Side-chain changes in a nanobody modelled against a DUF5071 protein

The target was a DUF5071 domain-containing protein from Acholeplasmataceae, and the binder a 116-residue nanobody. All structures and effects here are model predictions, and none was tested in an experiment.

Target sequence: MTGDILKLLSELNWNNKEKQTIAIKVLSSRKDYNFKMLIAPLQNEFYENQGIWWKDIALGCAIVLSNKSDSEIINLLPDLLVWLQDLNWPGAVEVFERLKKIPYLLIKKYLNDTIYKAQIENDDQWIEWLTLLNKSLLTL

Starting nanobody: QVQLVESGGGLVQPGGRLRLSCAASGFTSSIVAMQWYRQSPGTERELVAAIIMKDGSTDYGDSVKGRFTISRDNAKTTVYLEMNSLKPEDTATYYCSAAAGYNLYWGRGTQVTVSS

Computed backbone of the complex, before any changes:
């Protein structure tokens, strides 16, 4: 990861709206970084080691992800579905709304696998949100 | 400007057939998938058929499986819905949808009425 990308990621922080708006715009258009870094809940340890609390940048990350194409995020789908474990996590609602726009056929297997995992773990909240997403995709 | 134009709807008797078309134009991003949804008055819009434009893989709603076939043209700008063995419960407005970029796009719909 280049230093200018890490700086832009850090500027997704909600505490400075001017910098956040610019960082969202730039990161949304740039293609030269690992988009997994935008999945803030799963990058907690990396950001902590950089002095960045993931919750401060999570909403900005989710907005950037919302601006990526289906082809740019298809390989991120399993990780994005993990973000739905807690819709009180910043960015989770934005991710949910973005996932509703993915063609069902593209997300179907990942969604079914994730529902099964959530059932094995007895994670009732995660099951609820994944089931709602599934219904939303089928009955728009 | 992005445009999806459905055609081929109409009035048909039970057991009949229709072919719907959806022509896509004005897209600046590659179309990843195209879909048919339908909606009857008082119901939610439901998925009927889908096709992935790159590899041609398809899926169908349970109520139409075996009776309907989705296909695409060689240019990957038009999709078709071949509807056979039509039933009164297939009566609905049929909508074409395309996924491109980060959005779903919708056509205006075409009416299919299956009635004696």
């Amino acid at each position: 990861m280049t230093g200018d990308i890490l700086k832009l990621l850090s500027e997704l922080n909600w505490n400075n709206k001017e910098k956040q708006t610019i960082a969202i715009k730039v990161l949304s258009s740039r293609k030269d970084y690992n988009f997994k870094m935008l999945i803030a809940p799963l990058q907690n340890e990396f950001y902590e080691n950089q002095g960045i609390w993931w919750k401060d940048i999570a909403l900005g990350c989710a907005i950037v992800l919302s601006n990526k194409s289906d082809s740019e995020i298809i390989n991120l789908l399993p990780d994005l579905l993990v973000w739905l474990q807690d819709l009180n996590w910043p960015g989770a609602v934005e991710v949910f709304e973005r996932l509703k726009k993915i063609p069902y056929l593209l997300i179907k297997k990942y969604l079914n696998d994730t529902i099964y995992k959530a059932q094995i773990e007895n994670d009732d909240q995660w099951i609820e949100w994944l089931t709602l997403l599934n219904k939303s995709l089928l009955t728009l | 400007q992005v445009q999806l134009v459905e055609s081929g709807g109409g009035l048909v008797q039970p057991g009949g057939r229709l072919r719907l078309s959806c022509a896509a134009s004005g897209f600046t991003s590659s179309i990843v998938a195209m879909q048919w949804y339908r909606q009857s008055p008082g119901t939610e819009r439901e998925l009927v058929a889908a096709i992935i434009m790159k590899d041609g893989s398809t899926d169908y709603g349970d109520s139409v499986k075996g009776r309907f076939t989705i296909s695409r043209d060689n240019a990957k700008t038009t999709v078709y819905l071949e509807m056979n063995s039509l039933k009164p419960e297939d009566t609905a407005t049929y909508y074409c949808s395309a996924a491109a970029g980060y959005n779903l796009y919708w056509g205006r719909g075409t009416q299919v009425t299956v009635s004696s």

Numbering runs sequentially along each chain, without an antibody scheme. In the starting design, the nanobody's Ala33, Gln35 and Ala99 surrounded target Pro103. In CDR2, Ile52 lay against target Leu105 and Leu106, and Asp59 formed a salt bridge with target Lys108. CDR3 reached target Asn67, Asp70 and Lys101, while framework residues Tyr37, Glu44, Arg45, Leu47 and Trp106 held the target's end, Leu137 to Leu140. Each mutant was built on and compared with the best design so far, called the parent.

G101A, in CDR3, was predicted to diminish binding sharply. Gly101 had made a backbone hydrogen bond with target Asp70, but the mutant could not be placed reliably. Alanine can make the same bond, so that contact alone did not explain the loss.

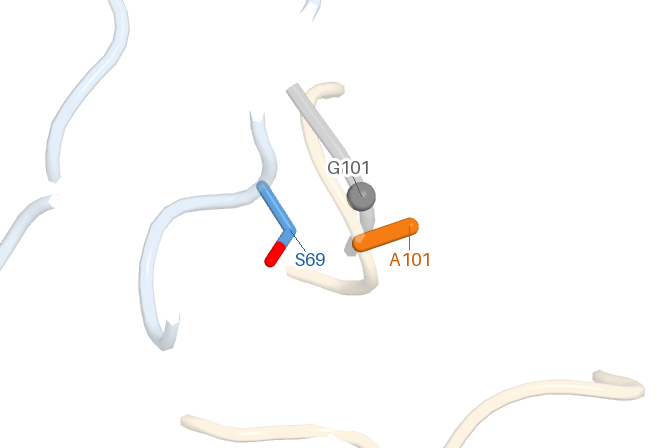
G101A near target Ser69, with the old side chain gray, the new one orange and target residues blue. Here and below, any dashes link polar atoms that lie close in one sampled model; the text counts only contacts that most of the models share.

V32I/G101A was also predicted to diminish binding greatly. Val32, in CDR1, had only grazed target Leu106. No dependable complex emerged, so the larger isoleucine did not rescue the alanine change.

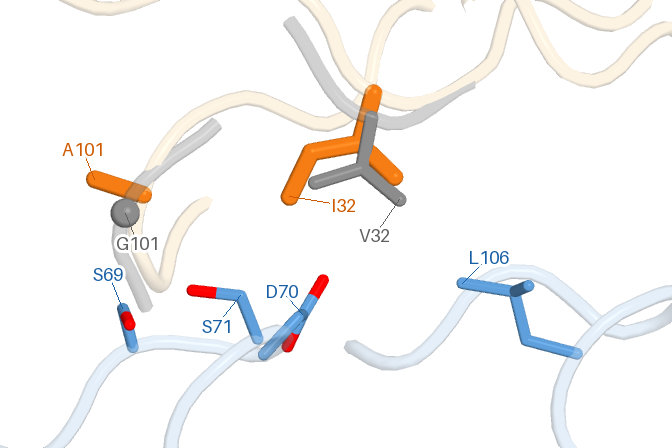
G101A and V32I with target Ser69, Asp70, Ser71 and Leu106.

For V32I/A99N/G101A, predicted binding again fell steeply. The additional change put a polar amide where CDR3's Ala99 had met target Pro103. The binding mode was uncertain, and since G101A had failed alone, the other changes could not be judged.

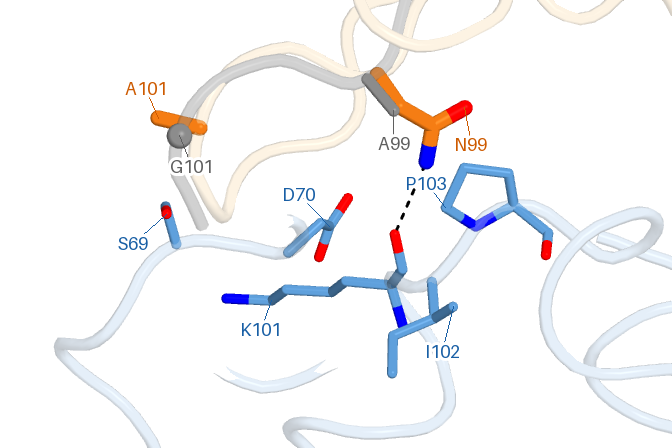
A99N and G101A with target Asp70 and Lys101 to Pro103.

I52W/S57N/T58S, all in CDR2, was predicted to diminish binding severely. Ile52 had rested on target Leu105 and Leu106, whereas Ser57 and Thr58 only brushed Leu105. Tryptophan may have been too bulky there, but no trustworthy placement was available to check this.

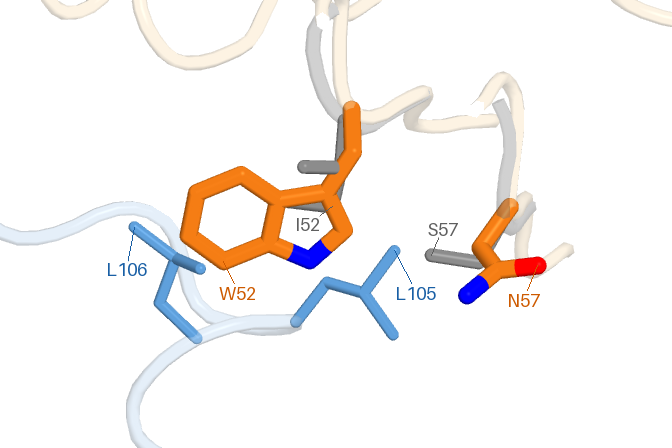
I52W and S57N overlaid on the parent's pose, beside target Leu105 and Leu106.

M53I/G101A/Y102K was predicted to boost binding and became the parent. Position 53, in CDR2, had no lasting target contact before or after, and Ala101 kept the backbone bond to target Asp70. Tyr102 had leaned on target Asn67, and the flexible lysine both touched it and donated a hydrogen bond. That bond was a plausible source of the gain, and Ala101 was evidently tolerated in this setting.

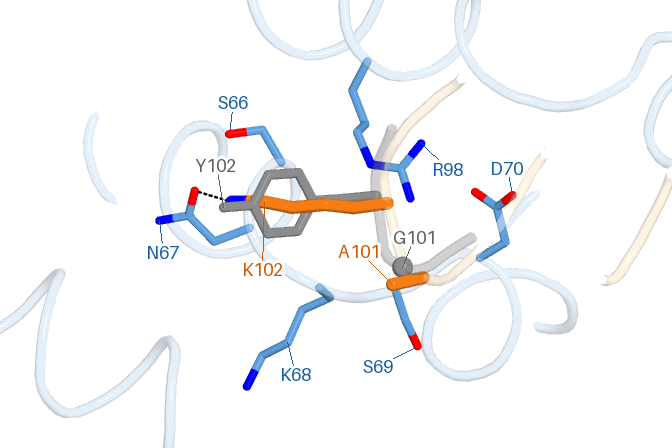
Y102K and G101A with target Ser66 to Asp70 and Arg98.

A large drop in predicted binding followed A101L/L104W. In the parent's CDR3, Ala101 had bonded to target Asp70 and Leu104 had contacted target Lys101. Both replacements added bulk and may have crowded the loop, though the complex was too uncertain to tell.

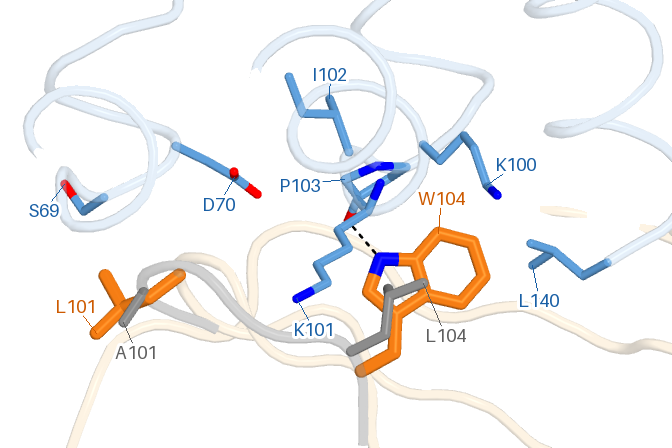
L104W and A101L with target Asp70, Lys101, Pro103 and Leu140.

A99N alone was predicted to boost binding and was carried forward. Asparagine kept alanine's contact with target Pro103 and added a hydrogen bond to the backbone of target Lys101. The short amide apparently supplied a useful polar partner, even though Gln35 lost touch with target Pro103 and Glu44 lost its hydrogen bond to target Thr139.

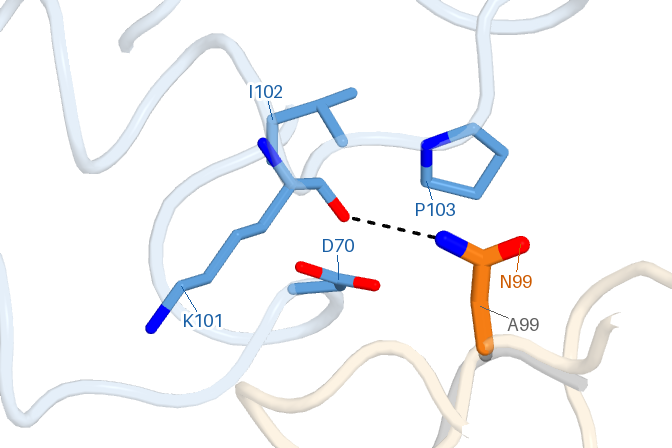
A99N with target Asp70, Lys101, Ile102 and Pro103.

I52M/K102Q/L104M was predicted to diminish binding considerably. Met52 retained the contacts with target Leu105 and Leu106, and Met104 met target Leu140, as Leu104 by then did. Gln102, however, gave up lysine's hydrogen bond and close fit to target Asn67 and merely skimmed the surrounding surface. This was the most visible loss, and a new contact between Ala50 and target Leu105 did not compensate.

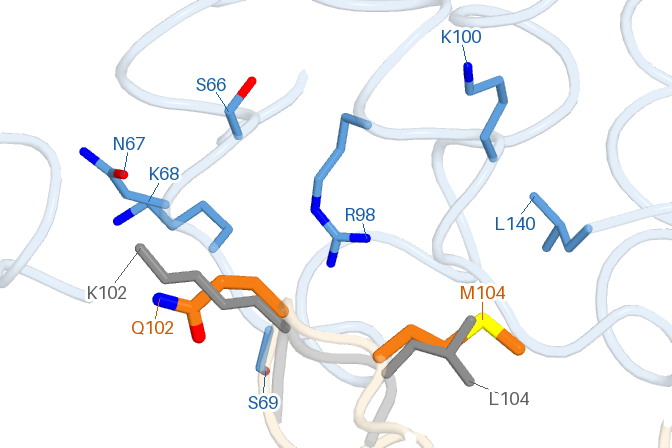
K102Q and L104M with target Asn67, Arg98 and Leu140.

A33G/N99S/K102R was predicted to diminish binding heavily and gave no credible complex. Glycine removed the CDR1 methyl group that had met target Pro103, and the other changes replaced the side chains bonded to target Lys101 and Asn67. Any of them could have been responsible.

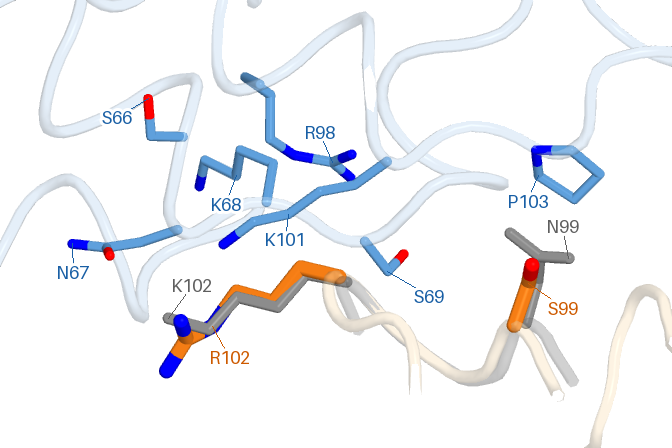
K102R and N99S with target Asn67, Arg98, Lys101 and Pro103.

With N99S/K102Y, expected binding was likewise far weaker, and the placement was unresolved. Serine may have been too short to reach the target Lys101 backbone, and tyrosine had previously touched target Asn67 without bonding to it.

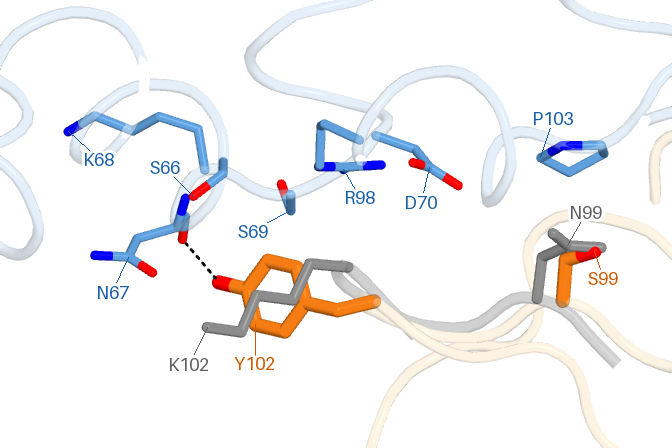
K102Y and N99S with target Asn67, Asp70, Arg98 and Pro103.

T58F/L104I was predicted to boost binding and became the new parent. Phe58 touched target Leu105 as lightly as threonine had. Ile104 traded leucine's firm contact with target Leu140 for faint ones with Lys101 and Leu140. Ala50 settled against target Leu105, but it had also done so in a weaker mutant, so the contacts did not explain the gain.

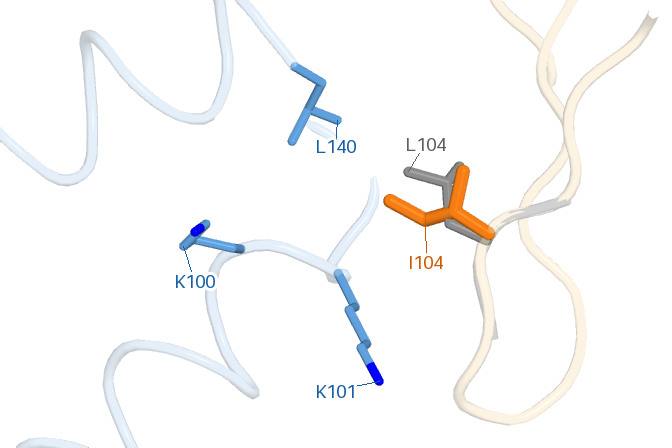
L104I with target Lys100, Lys101 and Leu140.

I53M/A101G, which restored two starting residues, left predicted binding about the same, and the parent was kept. Position 53 stayed clear of the target, and glycine made the same backbone bond to target Asp70. This suggested that Y102K had driven the earlier gain from M53I/G101A/Y102K.

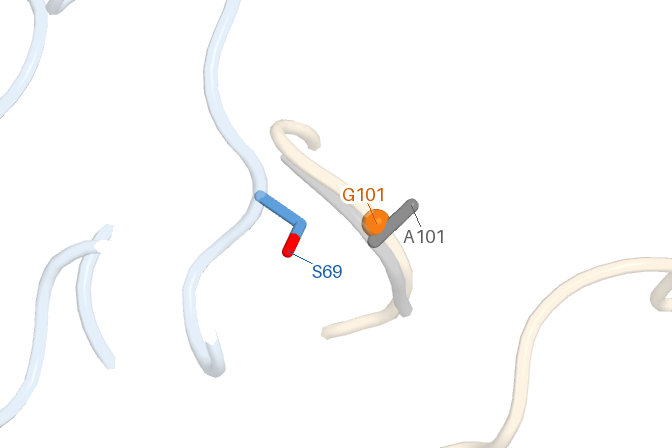
A101G near target Ser69.

V32T/A50P/K102T was predicted to diminish binding. Thr32 remained marginal, grazing target Asp70 and Pro103, and Pro50 in CDR2 kept alanine's contact with target Leu105. Thr102 lay against target Asn67 and Arg98 without lysine's hydrogen bond. That loss may have mattered, as may proline's constraint on the backbone.

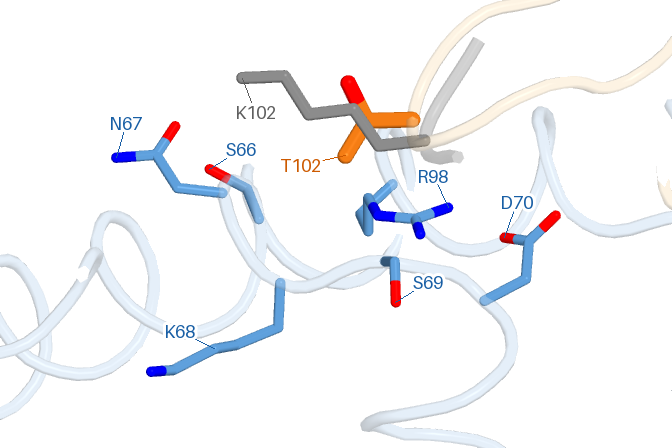
K102T with target Ser66 to Asp70 and Arg98.

V32I/S57T/N103D was predicted to boost binding and was adopted. Valine had only skirted target Pro103 and Leu106, but the larger Ile32 fitted against Asp70 and Pro103. In CDR3, Asp103 turned a slight contact with target Lys101 into a salt bridge, while Thr57 stayed peripheral to target Leu105. Better filling and charge pairing could both have helped. Lys102 lost its hydrogen bond to target Asn67, so that bond was not essential here.

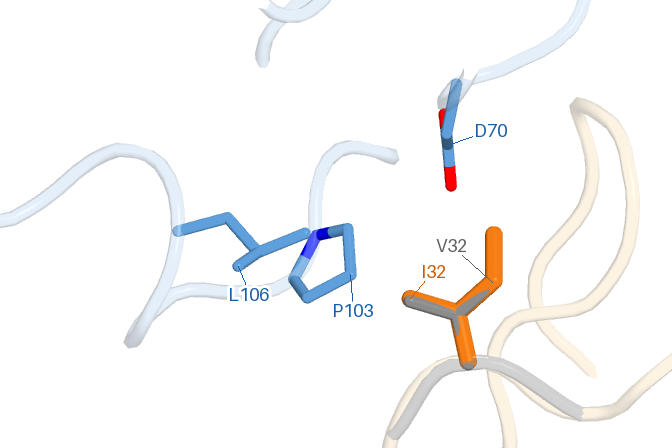
V32I with target Asp70, Pro103 and Leu106.

N99M was predicted to diminish binding markedly. Methionine contacted target Ile102 and Pro103, and Asp59 gained contact with target Leu105, but the hydrogen bond to the target Lys101 backbone disappeared. Extra nonpolar contact seemed a poor substitute for it.

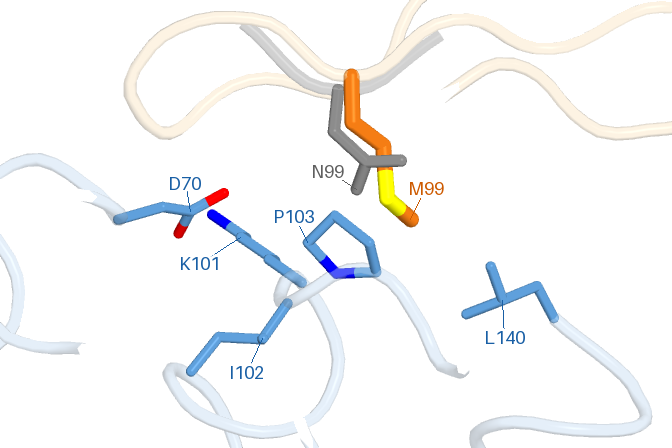
N99M with target Asp70, Lys101 to Pro103 and Leu140.

A50E was predicted to diminish binding. Alanine had simply touched target Leu105, whereas glutamate spanned target Pro103 to Leu105 and hydrogen-bonded to the Tyr104 and Leu105 backbone. Glu44 also regained its bond to target Thr139, and Asp59 touched target Leu105. The added contacts did not explain the decline, although burying a charge beside a hydrophobic patch may have cost more than they returned.

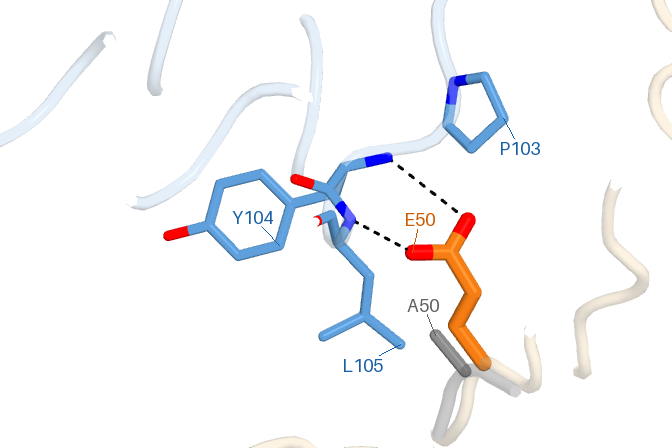
A50E with target Pro103, Tyr104 and Leu105.

The best design carried V32I/M53I/S57T/T58F/A99N/G101A/Y102K/N103D/L104I. Its interface was modelled with confidence, and it was predicted to bind far better than the start.

Final nanobody: QVQLVESGGGLVQPGGRLRLSCAASGFTSSIIAMQWYRQSPGTERELVAAIIIKDGTFDYGDSVKGRFTISRDNAKTTVYLEMNSLKPEDTATYYCSANAAKDIYWGRGTQVTVSS

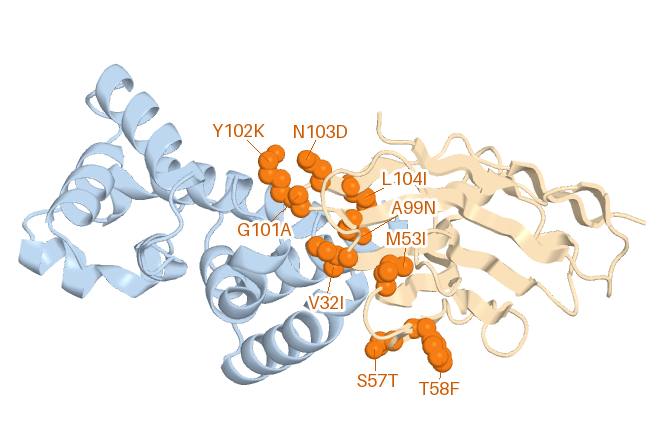
The final complex, with the target pale blue, the binder pale orange and side chains that differ from the start as orange spheres.

The predictions favored compact nonpolar binder residues over target Pro103, Leu105 and Leu106, namely Ile32, Ala33, Ala50 and Ile52. They favored a polar CDR3, with Asn99 bonding to the target Lys101 backbone, Asp103 pairing with its charge, and Lys102 beside target Asn67. Asn99 had the clearest support, from single changes. Position 101 bonded to target Asp70 through its backbone and, in the improved design, accepted glycine or alanine. The framework's Tyr37, Arg45, Leu47 and Trp106 held the target's end, and binder Glu44 and Asp59 paired with target Lys135 and Lys108. The predictions disfavored methionine at 99 and glutamate at 50. They also argued against bulky residues at 52, 101 and 104 and against replacing Lys102, though those changes were only tried in combination.